Antibody Fv designs against an XRE family transcriptional regulator

Target, an XRE family transcriptional regulator from Eubacteriales (residues unprefixed): MKAKYIGERITELRLKMEVSEYQMSYDLGHNKNYIRAITSGRSLPSVTGLFDIIDYFGLTPSEFFDTDYWNDMSEDL

Starting Fv (heavy chain H:, light chain L:, each numbered sequentially): VH: EVQLVQSGAEVKKPGESLKISCKGSGYSFSKYWLGWVRQMPGKGLEWMGFILANLGNTNYAPSFQGQVTISADKSISTAYLQWSSLKASDTAMYYCARIRMNIRKRALDSWGQGTLVTVSS VL: DIQMTQSPSSLSASVGDRVTITCRASQSISSRLAWYQQKPGKAPKLLIYAASSLQSGVPSRFSGSGSGTDFTLTISSLQPEDFATYYCQQSYSYPFTFGQGTKVEIK

In silico complex, binder last:
């Protein structure tokens, strides 16, 4: 559930930036499948990797997580 | 060719508002960060913050949070730096600069010519 | 915030001299460091990115080295057009931060 949020949030932000998963993986200094593996749910980023992704979008960690979906999910838990 | 063209020099009095501009050309403006750098007379470079126009998000260095507003109009490839009430301490040269997206190559790789803002009573 | 400390703050050198400027980060920034040159009345110009990568169009007498906290800009043989102020800047974390600058003057 929380891991699914990470993949979905990345996809939302990436599409607004009009950048491919391949290009984003390259821009983060990883192999071409790095972002696809995260967004497909096959893997999670490390803590450092997650902060690099958040920084790539120019966001604070709080901005990455401050969405209706995340906030509603946390209230239900 | 990547170009950033800034608005002309400004002479203002304390308490006046001001909005200066930075127009980008030769690249996809809204896909890159656009940062602002202050240089006070005789001093070094200070990072102010940036905007990423496609996301609409801004990030401010702590000392500039609440002191200025960074914005953009992606339809005309233009970023703005704005003060609601200028102070004499705002007298400085202000540069805009494009920032590379690749996190390992990140640098201010194209700079505007600067806008001199003079605030005096 | 990551603080960037340059040294020296200024130096005098002759044409042909080897010049070395250092930059120290208050914490590790890996290799996410850039160097800029600024001449009086002009916008800064990118010289080096990723600590050691030479920007396109920059003369090969400029080189950068270092990783972690200690970084160096070297001008192997100083030319008349190299008298300027040099800044380092980290891009590891927000806010990005600049060093205080190093002024290189003619002796």
């Amino acid at each position: 559930m929380k891991a699914k949020y990470i993949g979905e949030r990345i996809t939302e932000l990436r599409l607004k930036m009009e950048v491919s998963e391949y290009q984003m993986s390259y821009d983060l200094g990883h192999n071409k499948n790095y972002i696809r593996a995260i967004t497909s749910g096959r893997s999670l980023p490390s803590v450092t990797g997650l902060f690099d992704i958040i920084d790539y979008f120019g966001l604070t960690p709080s901005e990455f997580f401050d969405t209706d979906y995340w906030n509603d999910m946390s209230e239900d838990l | 060719e990547v170009q950033l063209v800034q608005s002309g020099a400004e002479v203002k009095k304390p308490g006046e508002s001001l909005k200066i501009s930075c127009k980008g050309s030769g690249y996809s403006f809204s896909k890159y960060w656009l940062g602002w750098v202050r240089q006070m007379p005789g001093k070094g470079l200070e990072w102010m913050g940036f905007i990423l126009a496609n996301l609409g998000n801004t990030n401010y260095a702590p000392s500039f949070q609440g002191q200025v507003t960074i914005s953009a109009d992606k339809s005309i490839s233009t970023a703005y730096l704005q003060w609601s009430s200028l102070k004499a301490s705002d007298t400085a040269m202000y540069y805009c600069a494009r920032i590379r997206m690749n996190i390992r190559k990140r640098a201010l790789d194209s700079w505007g010519q600067g806008t001199l803002v003079t605030v005096s009573s | 915030d990551i603080q960037m400390t340059q040294s020296p703050s200024s130096l005098s050198a002759s044409v042909g001299d080897r010049v070395t400027i250092t930059c120290r980060a208050s914490q590790s920034i890996s290799s996410r460091l850039a160097w800029y040159q600024q001449k009086p009345g002009k916008a800064p110009k990118l010289l080096i990115y990723a600590a050691s990568s030479l920007q396109s169009g920059v003369p090969s007498r400029f080189s950068g080295s270092g990783s972690g906290t200690d970084f160096t800009l070297t001008i192997s043989s100083l030319q008349p057009e190299d008298f300027a102020t040099y800044y380092c800047q980290q891009s590891y974390s927000y806010p990005f931060t600049f060093g205080q600058g190093t002024k290189v003057e003619i002796k």

All structures and binding outcomes here were predicted from modeled complexes, and none was measured.

Design 1. The predicted effect of phenylalanine in place of H:Asn54 and histidine in place of H:Asn57, both in CDR-H2, was weaker binding than that computed for the starting design. H:Phe54 still lay against Lys16 and Met17 but lacked the hydrogen bond to the Lys16 backbone. H:His57 kept the bond to the Gly58 backbone and added one to Glu63, but lost the bond to Phe57. Packing on Leu13, Glu18 and Phe57 also disappeared, suggesting that the larger rings fitted less closely.

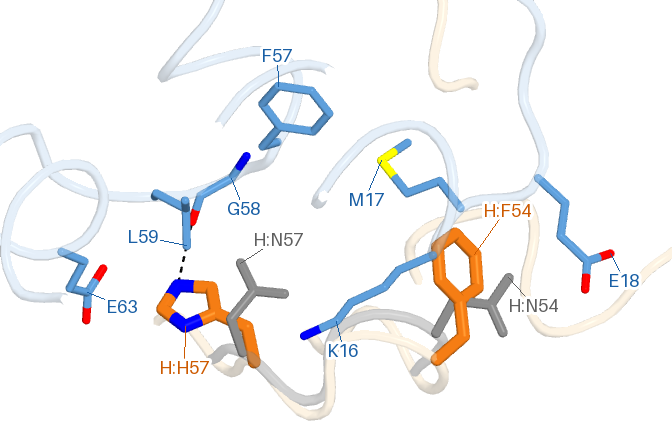
Phenylalanine in place of H:Asn54 and histidine in place of H:Asn57 near Lys16, Gly58 and Glu63, with old side chains gray, new ones orange and target residues blue. The close-ups each come from a single predicted structure, whose polar contacts are dashed; the text counts only contacts that most of the models share.

Design 2. With threonine in place of H:Ile103 and tryptophan in place of H:Arg106, both in CDR-H3, binding was predicted to deteriorate. The isoleucine had rested on Leu28 and Asp52 while its backbone hydrogen-bonded to that of Asp27. The smaller, more polar threonine touched only Tyr56, and the tryptophan lost the arginine's faint contact with Asp55 and Tyr56.

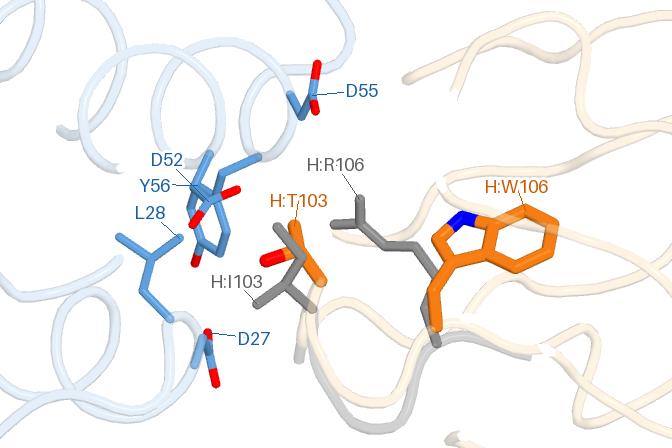
Threonine in place of H:Ile103 and tryptophan in place of H:Arg106, with Asp27, Leu28 and Tyr56.

Design 3. Summary for tyrosine in place of H:Met101 and phenylalanine in place of H:Ile103: a predicted setback. The original pair had covered Tyr56, Leu28 and Asp52. The new complex could not be modeled reliably, so its contacts offered no explanation.

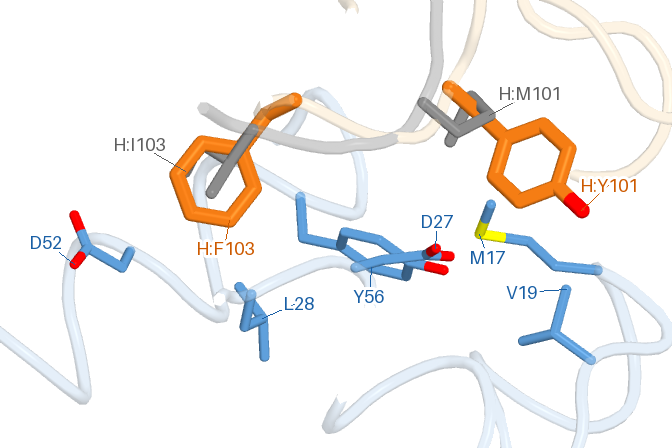
Tyrosine in place of H:Met101 and phenylalanine in place of H:Ile103, with Leu28, Asp52 and Tyr56.

Design 4. The expected effect of glycine in place of both H:Asn57 and H:Met101 was much weaker binding. No dependable structure emerged. Glycine could supply neither the asparagine's side-chain bonds to the Phe57 and Gly58 backbone nor the methionine's packing on Tyr56, and it may also have loosened both loops.

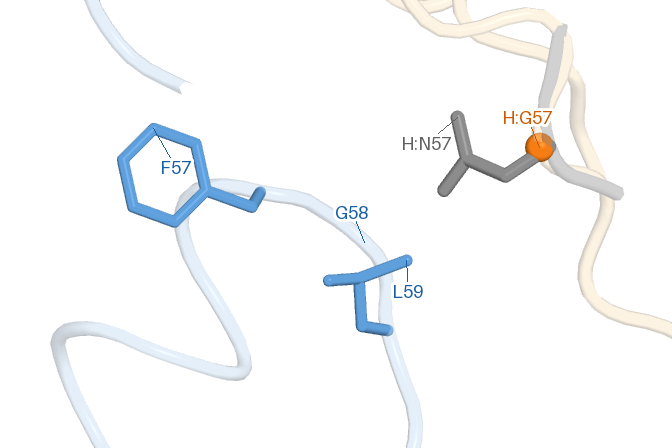
Glycine in place of H:Asn57, beside Phe57, Gly58 and Leu59.

Design 5. With tryptophan in place of H:Phe50 in CDR-H2, modeled binding stayed about the same, and the starting design remained the current lead. The larger ring gave up steady contact with Gly58, and H:Leu55 left Leu13. New packing of H:Trp33 on Phe57 may have compensated.

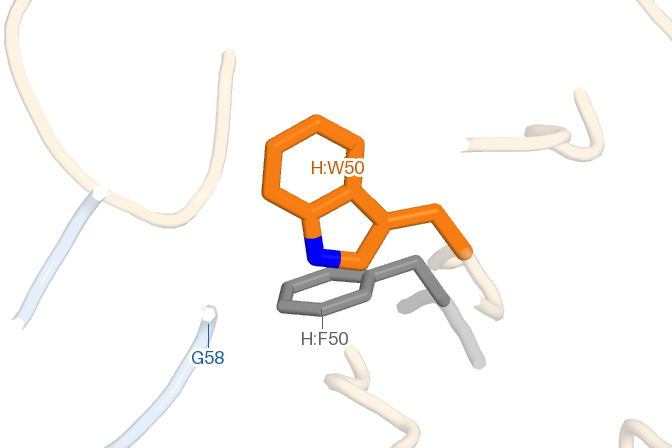
Tryptophan in place of H:Phe50, beside Gly58.

Design 6. Summary for glutamate in place of H:Asn102 in CDR-H3: a predicted improvement, which became the current lead. The glutamate only grazed Asp27, where the asparagine had packed, so the benefit appeared indirect. H:Ile103 now reached Asp55, and H:Arg106 hydrogen-bonded to the backbone of Asp55 and Tyr56, as though the loop had settled better against that helix.

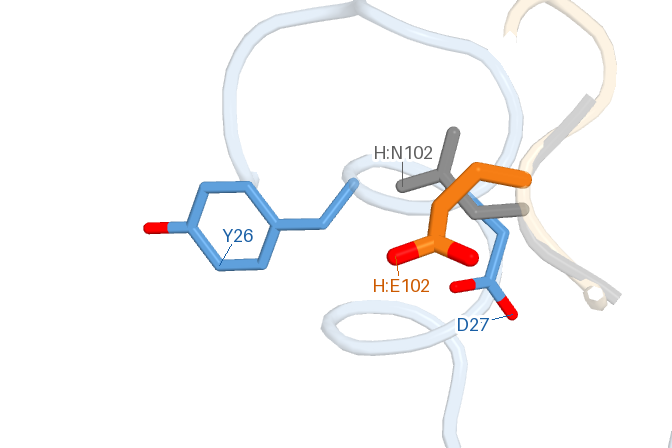
Glutamate in place of H:Asn102, near Tyr26 and Asp27.

Design 7. Glycine in place of both H:Asn57 and H:Met101, this time on the new lead, was expected to weaken binding greatly. Again the Fv could not be placed with confidence. H:Glu102 evidently did not make up for removing the side chains that had met Tyr56, Phe57 and Gly58.

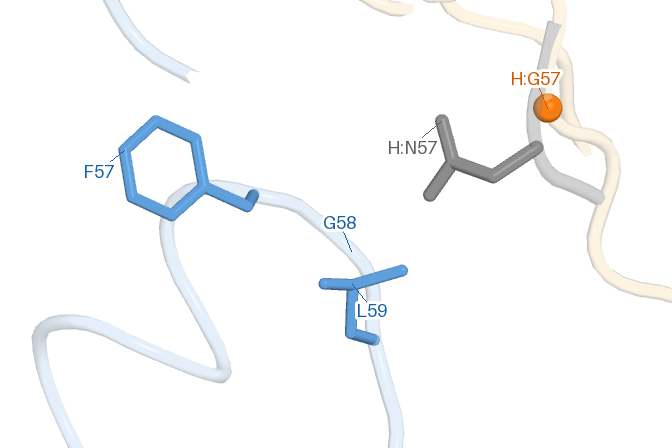
Glycine in place of H:Asn57, with Phe57, Gly58 and Leu59.

Design 8. For the variant with glycine in place of H:Asn57 and histidine in place of H:Asn59, predicted binding deteriorated. Neither residue at H:59 held a steady contact, while the glycine forfeited the bonds to Phe57 and Gly58 and the packing on Leu59. CDR-H3 also lost some of its hold on Asp55 and Tyr56. New contacts from H:Trp33 to Tyr56 and from H:Leu52 to Phe57 apparently fell short of replacing these.

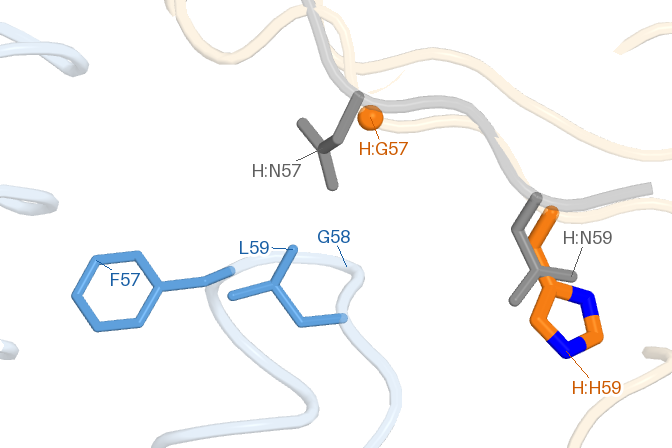
Glycine in place of H:Asn57 and histidine in place of H:Asn59, with Phe57, Gly58 and Leu59.

Design 9. Summary for lysine in place of H:Arg106 and serine in place of L:Tyr94 in CDR-L3: neutral in the prediction, and not carried forward. Both original residues had hydrogen-bonded to the Asp55 backbone, and neither replacement held on to the target. Only packing of H:Leu52 on Phe57 was gained, which suggested that the lost bonds were not essential.

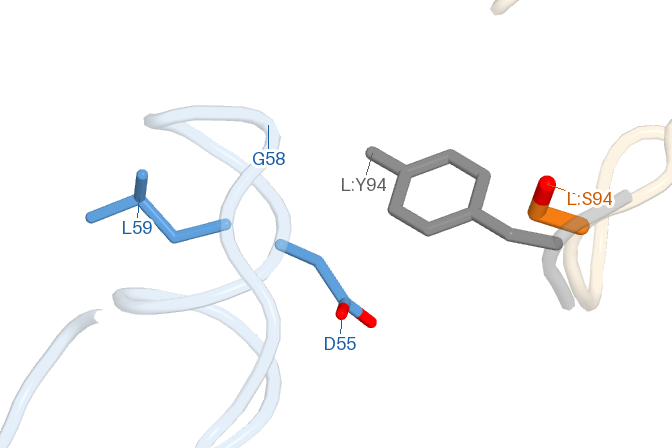
Serine in place of L:Tyr94, near Asp55, Gly58 and Leu59.

Design 10. The predicted effect of phenylalanine in place of H:Trp33 in CDR-H1 and arginine in place of H:Met101 was much stronger binding, and this became the current lead. The arginine kept the methionine's packing on Tyr56, reached Met17 and formed a salt bridge with Asp27. A long chain with a positive tip plausibly suited this mix of nonpolar and acidic surface. H:Phe33 touched Phe57 as well as Gly58, while H:Asn54 let go of Lys16. The shares of the two changes could not be separated.

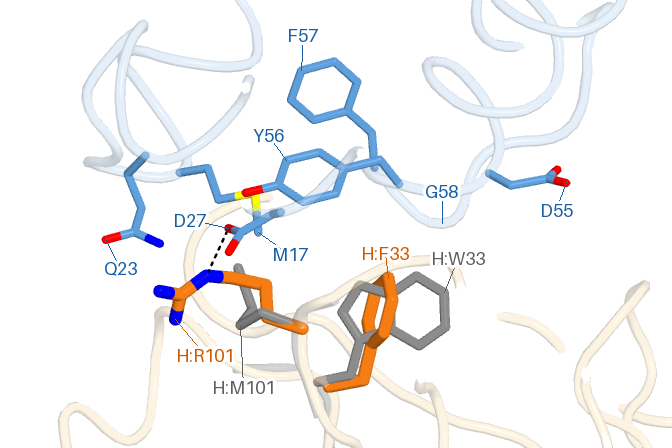
Phenylalanine in place of H:Trp33 and arginine in place of H:Met101, with Asp27, Tyr56, Phe57 and Gly58.

Design 11. With methionine in place of H:Phe33 and tyrosine in place of H:Arg101, binding was expected to deteriorate sharply. The modeled arrangement was too uncertain to interpret, although an uncharged tyrosine could not have preserved the salt bridge to Asp27.

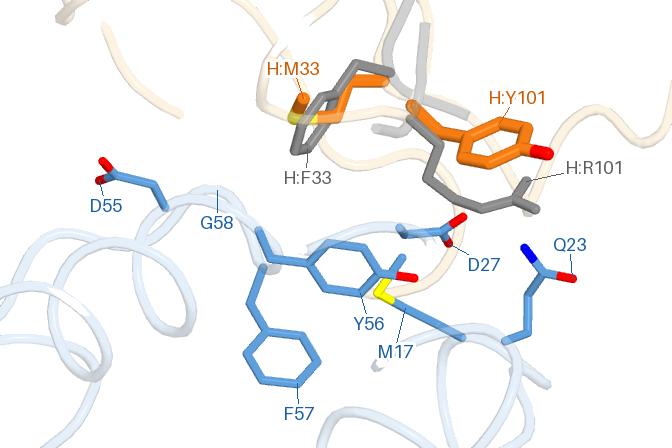
Methionine in place of H:Phe33 and tyrosine in place of H:Arg101, with Asp27, Tyr56, Phe57 and Gly58.

Design 12. Summary for tryptophan in place of both H:Phe50 and L:Tyr94: a predicted improvement, carried forward as the current lead. H:Trp50 stayed on Gly58, whereas L:Trp94 lost the tyrosine's hydrogen bond and merely brushed Asp55. H:Asn54 regained Lys16 and H:Ile103 packed on Asp52, but some packing on Met17, Phe57 and Leu59 lapsed. These exchanges did not clearly explain the gain. H:Trp50 alone had been neutral in design 5, so L:Trp94 or the intervening changes may have mattered.

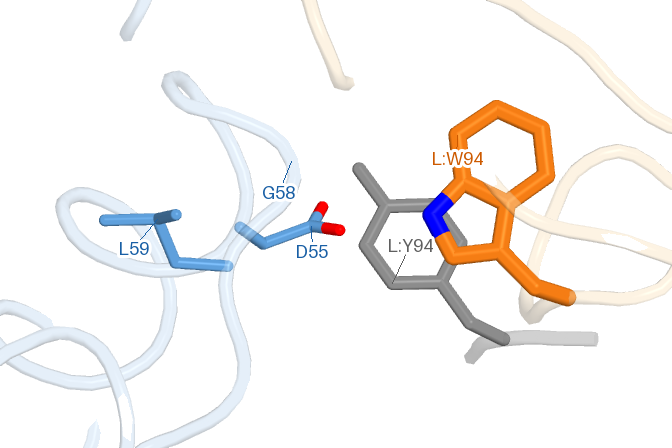
Tryptophan in place of L:Tyr94, near Asp55, Gly58 and Leu59.

Design 13. The computed effect of phenylalanine in place of H:Asn57 and histidine in place of H:Arg106 was much weaker binding. The phenylalanine leaned on Leu59 but had no polar group for the Phe57 and Gly58 backbone. The histidine lost the arginine's hydrogen bond and salt bridge to Asp55, and H:Asn54 slipped off Lys16. A salt bridge from L:Arg32 to Asp52 and packing of H:Ile103 on Asp55 appeared, seemingly without offsetting the losses.

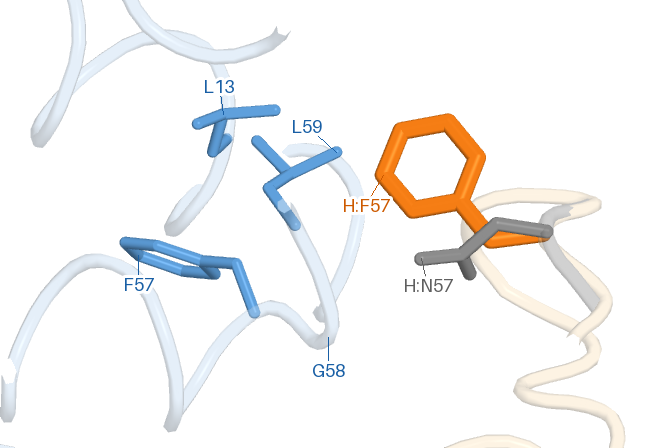
Phenylalanine in place of H:Asn57, with the target's Leu13, Phe57, Gly58 and Leu59.

Design 14. For the variant with phenylalanine in place of H:Leu52 and aspartate in place of H:Asn54, modeled binding deteriorated greatly. The ring extended packing from Met17 to Phe57, but the aspartate lost the bonds to the Lys16 and Met17 backbone, and H:Arg101 came off Tyr56. Unlike asparagine, a charged aspartate side chain had no hydrogen to donate to backbone carbonyls, which may have contributed.

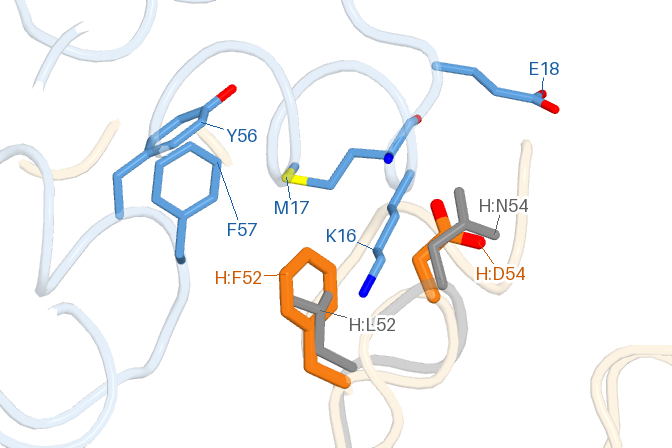
Phenylalanine in place of H:Leu52 and aspartate in place of H:Asn54, with Lys16, Met17 and Phe57.

Design 15. Summary for glycine in place of H:Ile103: a large predicted setback. Packing on Leu28, Asp52 and Tyr56 vanished, and so did the backbone bond to Asp27, although H:Glu102 now lay against that aspartate. The isoleucine side chain had presumably both covered the nonpolar patch and held its own backbone in position.

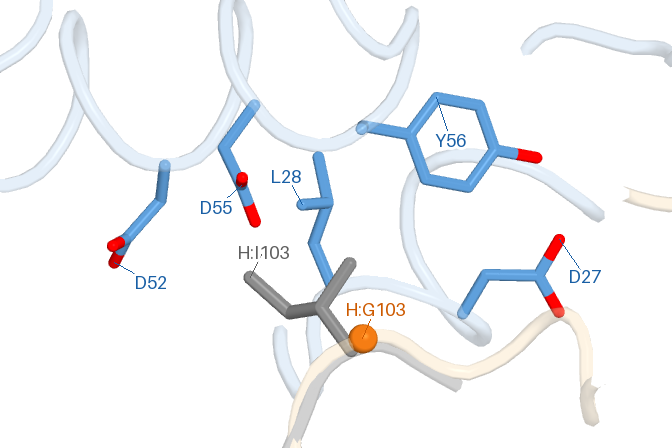
Glycine in place of H:Ile103, with Asp27, Leu28, Asp52 and Tyr56.

Design 16. Leucine in place of H:Ile103 was expected to leave binding neither stronger nor weaker, and the isoleucine stayed. Leucine preserved the backbone bond to Asp27 and the packing on Leu28 and Asp52, trading Tyr56 for Asp55. Aliphatic bulk seemed to matter more than where the side chain branched.

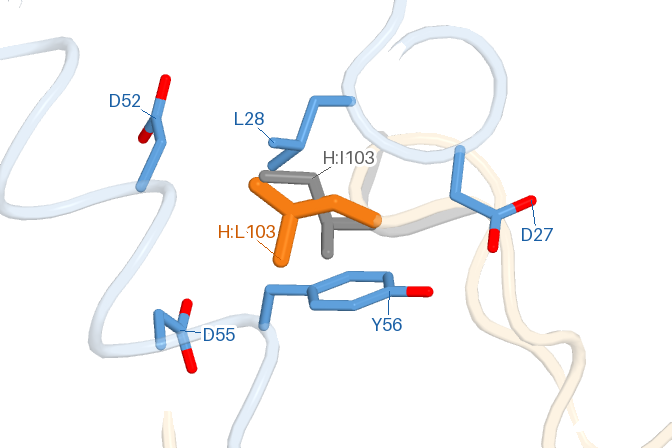
Leucine in place of H:Ile103, with Asp27, Leu28, Asp52 and Asp55.

Design 17. With leucine in place of H:Phe33, binding was predicted to deteriorate. The contact with Gly58 was lost and none was gained. Because a glycine leaves the backbone exposed, a flat ring may have covered this spot better than a shorter, branched chain could.

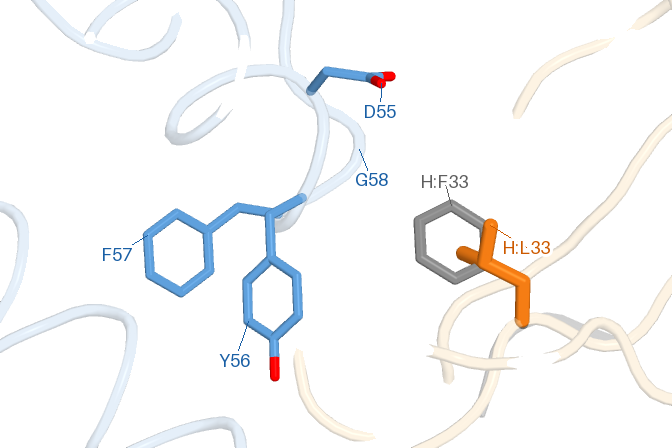
Leucine in place of H:Phe33, near Tyr56, Phe57 and Gly58.

Design 18. Summary for phenylalanine in place of H:Leu52 and threonine in place of H:Arg104 in CDR-H3: a large predicted setback. The arginine had bonded to the Leu28 backbone and formed a salt bridge with Asp52, and the short, neutral threonine did neither. As in design 14, H:Phe52 reached Phe57 while H:Arg101 left Tyr56, so the ring may have shared the blame. A new hydrogen bond from L:Trp94 to Asp55 was apparently too little to compensate.

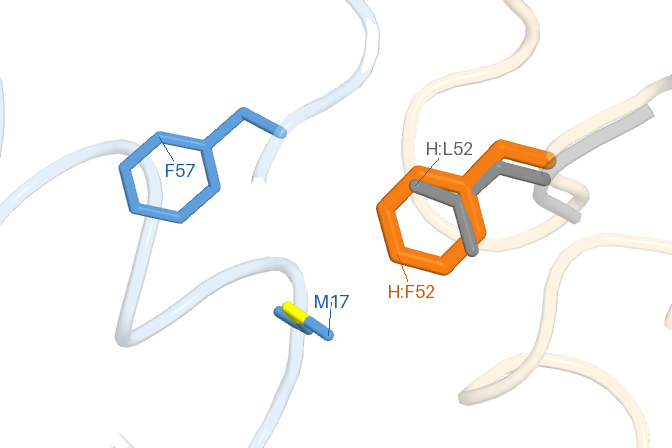
Phenylalanine in place of H:Leu52, beside Met17 and Phe57.

Design 12 was the best overall, with far better predicted binding than the starting Fv. It carried H:Phe33, H:Trp50, H:Arg101, H:Glu102 and L:Trp94, and its interface was modeled with confidence.

Final sequence: VH: EVQLVQSGAEVKKPGESLKISCKGSGYSFSKYFLGWVRQMPGKGLEWMGWILANLGNTNYAPSFQGQVTISADKSISTAYLQWSSLKASDTAMYYCARIRREIRKRALDSWGQGTLVTVSS VL: DIQMTQSPSSLSASVGDRVTITCRASQSISSRLAWYQQKPGKAPKLLIYAASSLQSGVPSRFSGSGSGTDFTLTISSLQPEDFATYYCQQSYSWPFTFGQGTKVEIK

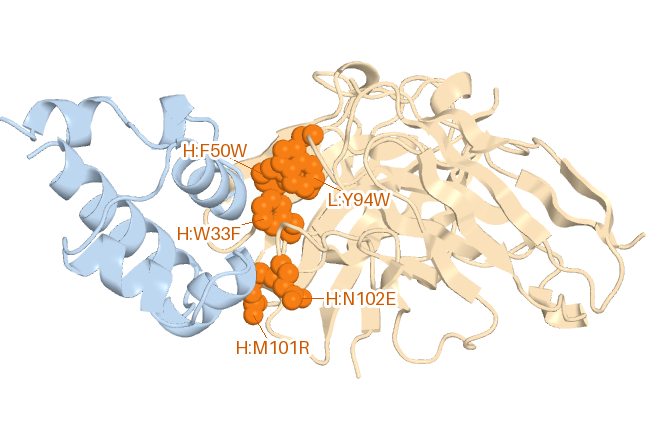
The whole final complex, with the target pale blue, the binder pale orange and side chains that differ from the start as orange spheres.

The predictions favored a CDR-H3 that met the target's acidic helices with long, positive side chains around an aliphatic anchor. H:Arg101 paired with Asp27, H:Arg104 with Asp52 and H:Arg106 with Asp55, though none was tested alone and lysine at H:106 was tolerated in an earlier lead. The clearest requirement was isoleucine or leucine at H:103, lying on Leu28 with its backbone bonded to Asp27. Glutamate at H:102 helped, apparently indirectly.

Around that core, the predictions favored asparagines at H:54 and H:57 to bond with the backbone at Lys16, Met17, Phe57 and Gly58, with leucines at H:52 and H:55 retained against Met17. They also favored a ring at H:33 over Gly58 and, as a pair, tryptophans at H:50 and L:94. They argued against glycine at H:103 and leucine at H:33. On the evidence of combined changes only, they also argued against replacing either asparagine, tyrosine at H:101, threonine or phenylalanine at H:103, threonine at H:104 and phenylalanine at H:52.